The target is a bacterial S-adenosylmethionine decarboxylase.

Target sequence: MARRWRHDSAGPMTFGMELILDLGGCAPEGISDAEVIRGYARELVKLIEMKPFGEPIIEHFGHDDPVTSGYTLVQLIETSSIVGHFSEKLGRAYLNIFSCRRFDSELALRFSADWFGSDEIRQTLIIR

Starting minibinder, the initial reference: MKSSRDKYFLKRFIKFLAYVFKDRGGEELFEEVKAKLLEEFQKTNFSSVDELSDFLFDFYKRVKR

Computed backbone of the complex, before any changes:
């Protein structure tokens, strides 16, 4: 059986893209506030021109582990998802923005960093 | 009434706008846009995060043009 996504059968931008962000130095008042995180999801979806599918899931857990203690965000969009984990004790946010449609990844990166007040950004862009 | 959360969103949105307008105009254009945002923000009361988010995005769409 032939492979489904060989380079001769798929272009890098026609299937989708995923922006992975590690944000450091985040403002504590932002990453520890569920409503700030909710606003982020709502605004980001509009900014990257996606359509939300249902309400975002925002839950606080991981209290026994300093690295994972904080909020988790899951916002479904019609073309995939936006997922985030926020470490309150480390002041960091770990974001995955995945869509089967193209979006402005530089705009998404800057919006995400500024929304959470990050001064340390590490990104990986994956073409799917 | 302007809550701490409303002010947080505004502060972060202004920083994002500075980035957006740094590539599209001079410092004078951004200061004009910022002044307009502050004026509209002061005139509007928000009863929810959703209203504030819609306000900020609608403003962005108007000034980005």

All structures and binding effects described here are computed, not measured.

The first candidate combines V49->A, D54->G and F57->L in binder helix 3. In the reference, V49 rests against target E35, D54 forms salt bridges with target R42 and K46, and F57 lies against K46. In predicted binding, this set falls far below the reference. No reliable pose emerges. Lost charge pairing, reduced packing or a glycine loosening the helix could each contribute.

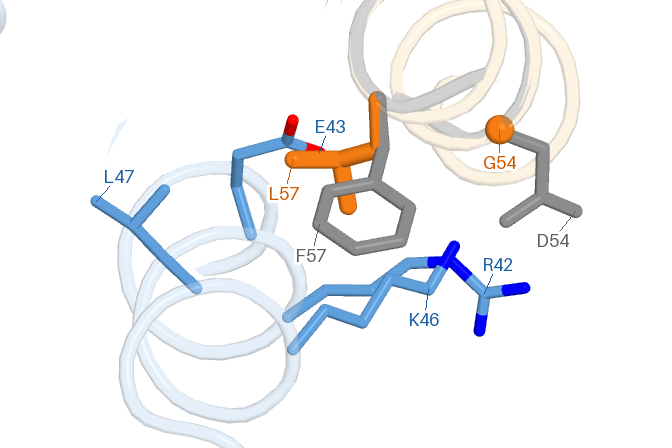
F57->L and D54->G laid onto the reference pose, with old side chains gray, new ones orange and target R42, E43, K46 and L47 blue. Here and below, any dashes link polar atoms that lie close in one sampled model; the text goes by what most predictions agree on, which may be fewer bonds.

Y8->N changes a helix 1 tyrosine that touches target E29, G30 and V36 and hydrogen-bonds to the backbone of target W115. The predicted outcome is a large loss of engagement. The binder cannot be placed with confidence, probably because asparagine is too short to supply both the packing and the hydrogen bond.

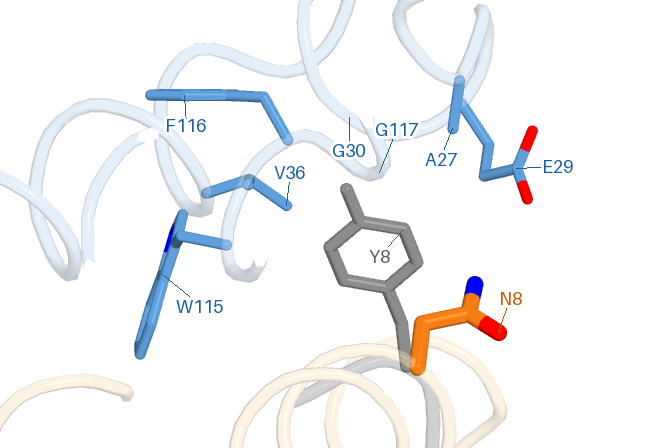
Y8->N laid onto the reference pose, near target E29, G30, V36 and W115.

K15->R keeps the positive charge at a helix 1 position touching target D114. We would expect this candidate to bind more weakly than the reference. Arginine only grazes D114, suggesting that its broad tip fits less well than lysine's. Binder D54 also comes close to the like-charged target E43.

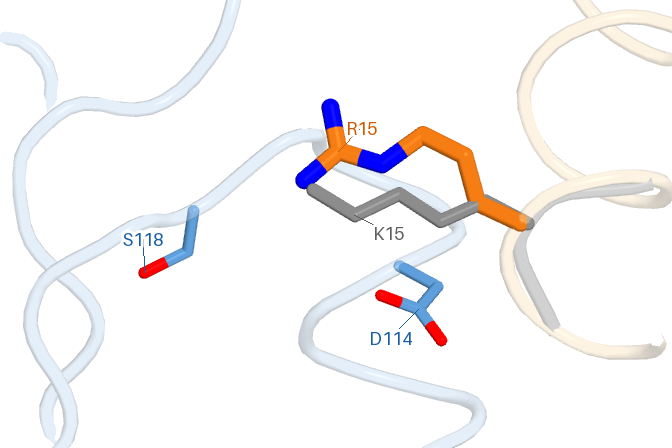
K15->R beside target D114 and S118.

R5->K in helix 1 comes with V49->E and D50->S in helix 3. Binder R5 pairs with target D33, R5 and V49 both touch target E35, and binder D50 bridges target R38 and R42. Following these edits, predicted binding is sharply reduced. There is no dependable pose to inspect, but placing an acid near E35 while removing one from the arginines plausibly spoils the charge match.

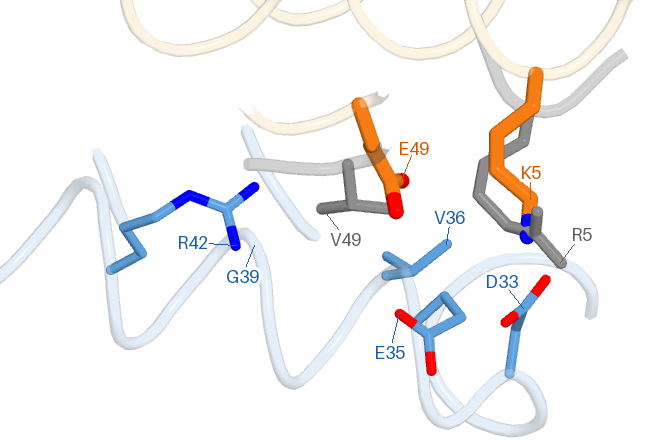
R5->K and V49->E near target D33, E35 and R42.

R5->S, F9->Y and F16->Y all lie in helix 1. Binder R5 pairs with target D33, F9 sits against target V36 and W115, and F16 meets target L47, L107, R110 and F111. The edits yield a binder modelled to grip far less firmly than the reference. Its placement is uncertain. The missing salt bridge may matter, as may hydroxyls on largely hydrophobic surfaces.

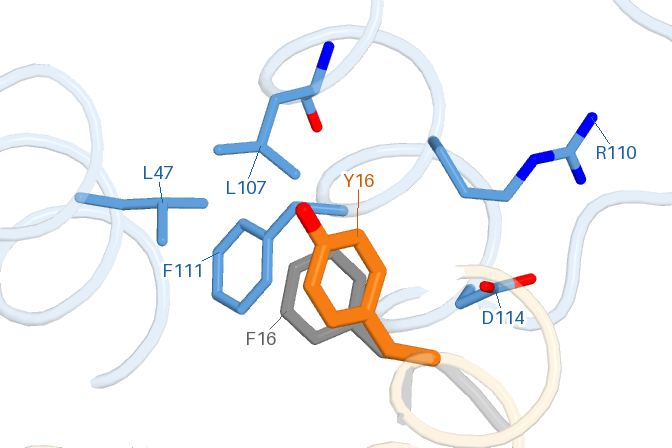
F16->Y laid onto the reference pose, among target L47, L107, R110 and F111.

Consider R12->S, which shortens a helix 1 residue lying against target D114, W115 and G117. It is predicted to worsen binding greatly. No clear pose remains, and serine presumably lacks the reach to cover this surface, as well as the positive charge that suits D114.

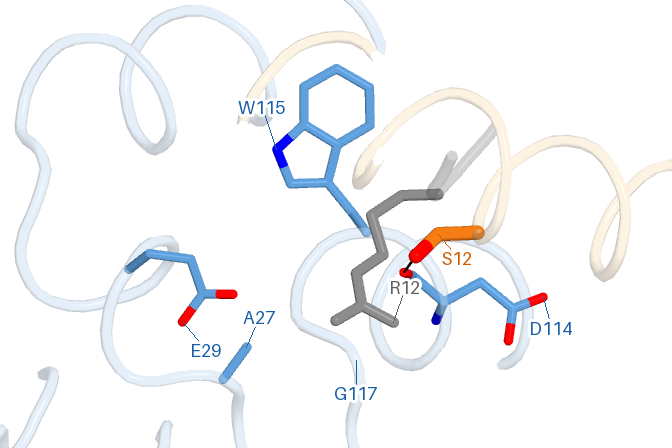
R12->S near target D114, W115 and G117.

Y8->A removes the binder ring that meets target E29, G30 and V36, along with the hydrogen bond to target W115. The candidate underperforms the reference by a wide computed margin. It has no trustworthy pose. Since alanine suits a helix well, the likely cause is the loss of tyrosine's contacts.

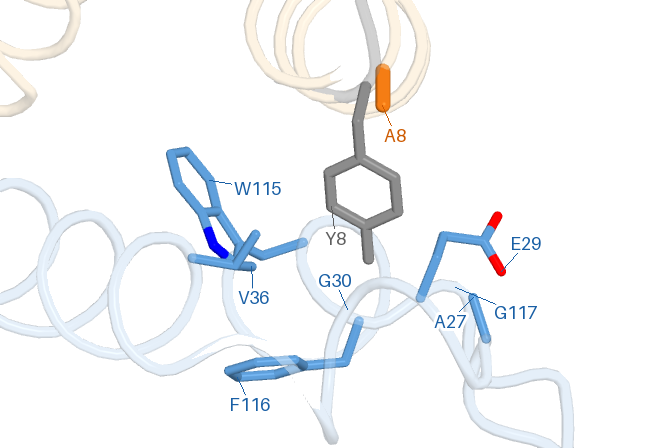
Y8->A laid onto the reference pose, near target E29, G30, V36 and W115.

Y8->M, R12->S and F16->I alter successive turns of helix 1, where Y8 and R12 meet target W115 and F16 touches the patch around target F111. The computed result is a severe loss of engagement. The binding geometry is unresolved. R12->S is damaging alone, so little can be inferred about methionine or isoleucine.

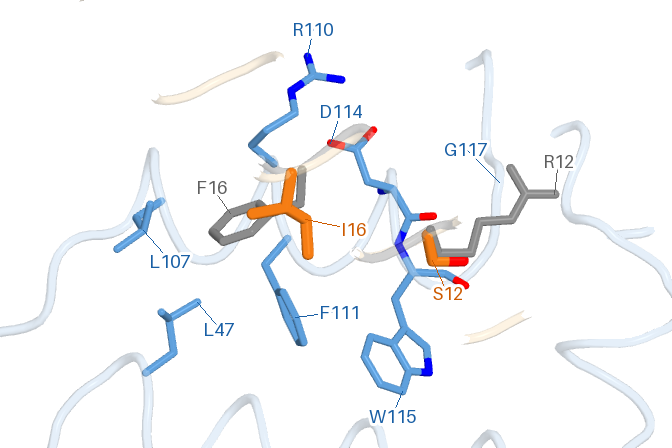
F16->I and R12->S laid onto the reference pose, near target L47, F111, D114 and W115.

R12->Y, F16->K and Y19->W change the same binder face. R12 touches target D114 and W115, F16 the patch around target F111, and Y19 target R110. Binding is expected to be much weaker than the reference's. No convincing pose is found. Lysine seems poorly suited to a hydrophobic patch beside R110, though the other edits may share responsibility.

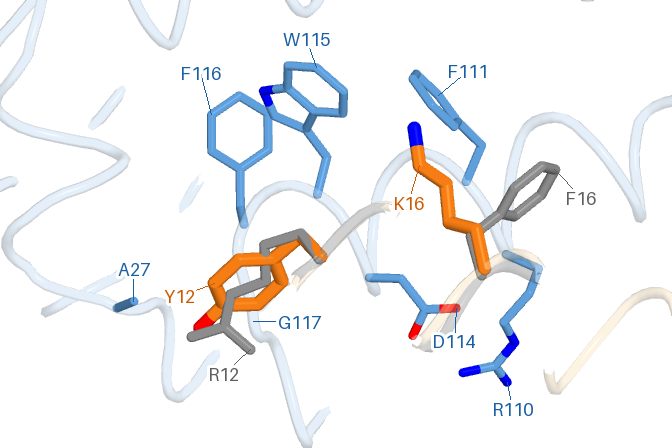
R12->Y and F16->K laid onto the reference pose, near target R110, F111, D114 and W115.

S53->T adds a methyl group in helix 3, where serine touches target R42 and hydrogen-bonds to target E43. After this edit, predicted binding is greatly enhanced. Threonine contacts target G39 and R42 and hydrogen-bonds to R42 instead, while binder L56 reaches target W115. The methyl probably fills space left open by glycine's lack of a side chain. This candidate becomes the reference.

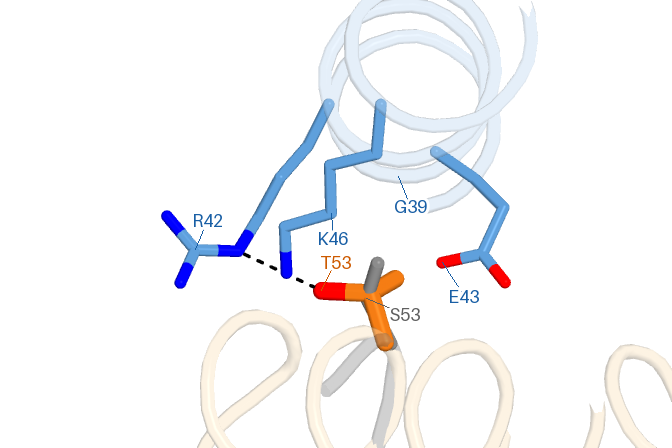
S53->T beside target G39, R42 and E43.

Y8->A is now applied with T53 present, again removing contacts with target E29, G30, V36 and the W115 backbone. It gives a binder predicted to hold the target far less firmly than the new reference. The pose is again uncertain, so the gain in helix 3 apparently cannot replace this tyrosine.

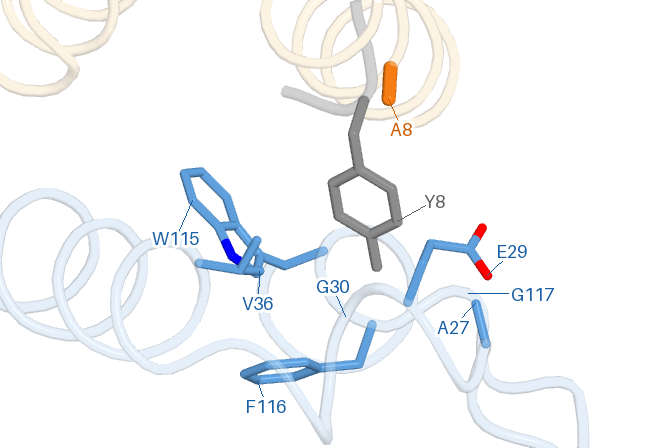
Y8->A near target E29, G30, V36 and W115.

Take F57->H in helix 3, where phenylalanine lies against target K46 and L47 and has a backbone hydrogen bond with target E43. The edit is predicted to improve binding. Histidine keeps both packing partners, and both touches and hydrogen-bonds to E43. Binder F13 also meets E43, while binder L56 leaves target W115. A polar ring likely suits this partly charged site better. H57 joins T53 in the reference.

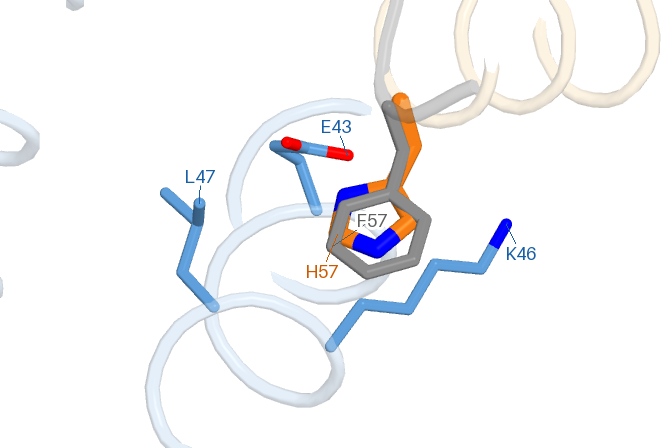
F57->H beside target E43, K46 and L47.

Y19->M puts a flexible chain in place of the helix 1 ring that rests on target R110. In modelled binding, the candidate trails the reference. Methionine still touches R110, so the contacts do not explain the loss, although a flat ring may lie better against arginine.

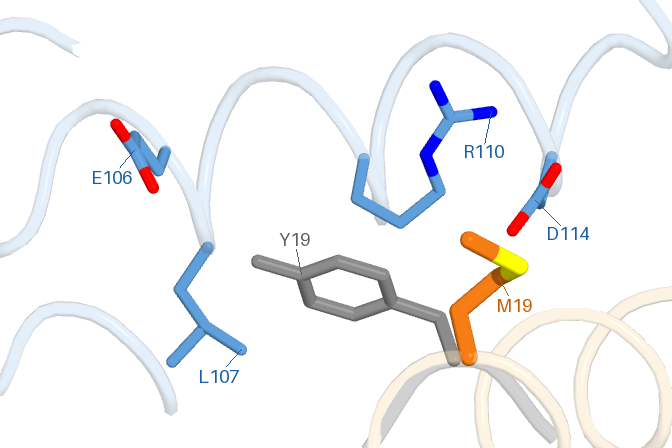
Y19->M near target E106, L107 and R110.

Y19->L replaces that same ring beside target R110 with a branched aliphatic group. The predicted effect on engagement is a large loss. Leucine retains the R110 contact, but binder K15 no longer rests on target D114, nor binder T53 on target R42. The different shape may disturb how both helices sit.

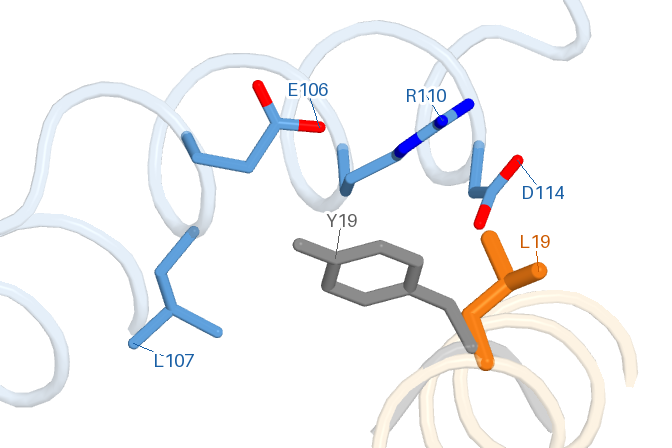
Y19->L near target E106, L107 and R110.

D6->E, F13->Y and D23->E come together in helix 1. Binder F13 touches target E43 and F111, while neither aspartate makes a lasting target contact. We would expect stronger binding than the reference's. Y13 keeps the packing and adds a hydrogen bond to E43, and the new glutamates make no consistent contact. Binder Y8 also reaches target A27, and binder Y19 touches and hydrogen-bonds to target E106. The new hydroxyl is a plausible contributor, but no candidate isolates it. All three edits enter the reference.

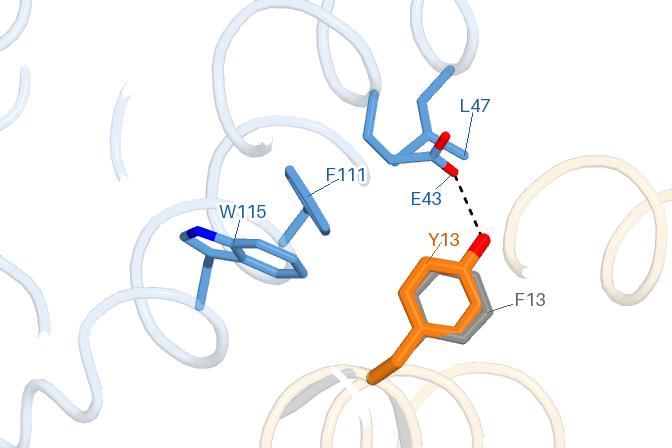
F13->Y among target E43, L47, F111 and W115.

D54->N neutralizes the helix 3 aspartate that forms salt bridges with target R42 and K46. With this edit, predicted binding is essentially unaltered. Asparagine hydrogen-bonds to both, and binder D50 gains a backbone hydrogen bond with R42, which may offset the lost charge pairing. The reference keeps D54.

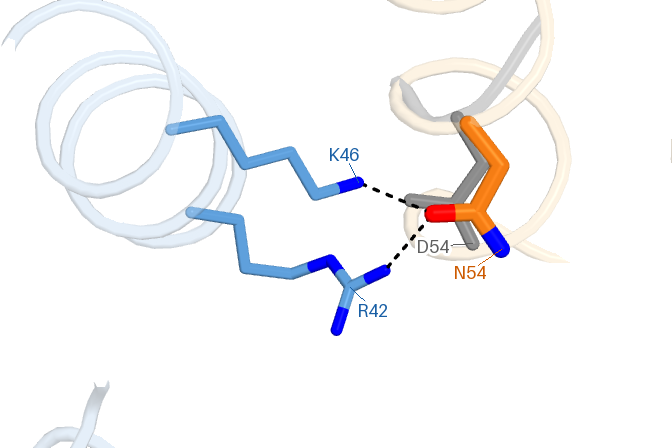
D54->N beside target R42 and K46.

The best design carries D6->E, F13->Y, D23->E, S53->T and F57->H. It is predicted to bind far better than the start, with a confidently modelled interface.

Final sequence: MKSSREKYFLKRYIKFLAYVFKERGGEELFEEVKAKLLEEFQKTNFSSVDELTDFLHDFYKRVKR

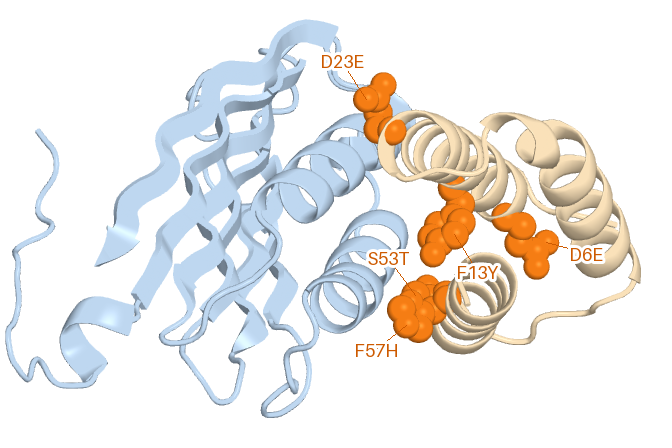
The whole final complex, with the target pale blue, the binder pale orange and side chains that differ from the start as orange spheres.

For this target, the predictions favor an aromatic face on binder helix 1, edged with basic residues. Single edits support tyrosine at 8 to reach the target W115 backbone, arginine at 12 and lysine at 15 beside target D114, and tyrosine at 19 against target R110. Binder F9 and F16 cover hydrophobic surface around target W115 and F111, and binder R5 pairs with target D33, though these were changed only in combinations. Binder R24, never edited, pairs with target D104 and E106 in the final model.

On helix 3, they favor threonine at 53 against target R42 and histidine at 57 bonding to target E43, which binder Y13 also reaches. Binder D50 and D54 complement target R38, R42 and K46, with a neutral amide serving about equally well at 54. The predictions argue against small residues at binder positions 8 and 12, arginine at 15, and methionine or leucine at 19. Less certainly, they also discourage added polarity at 9 and 16, an acid at 49 and glycine at 54.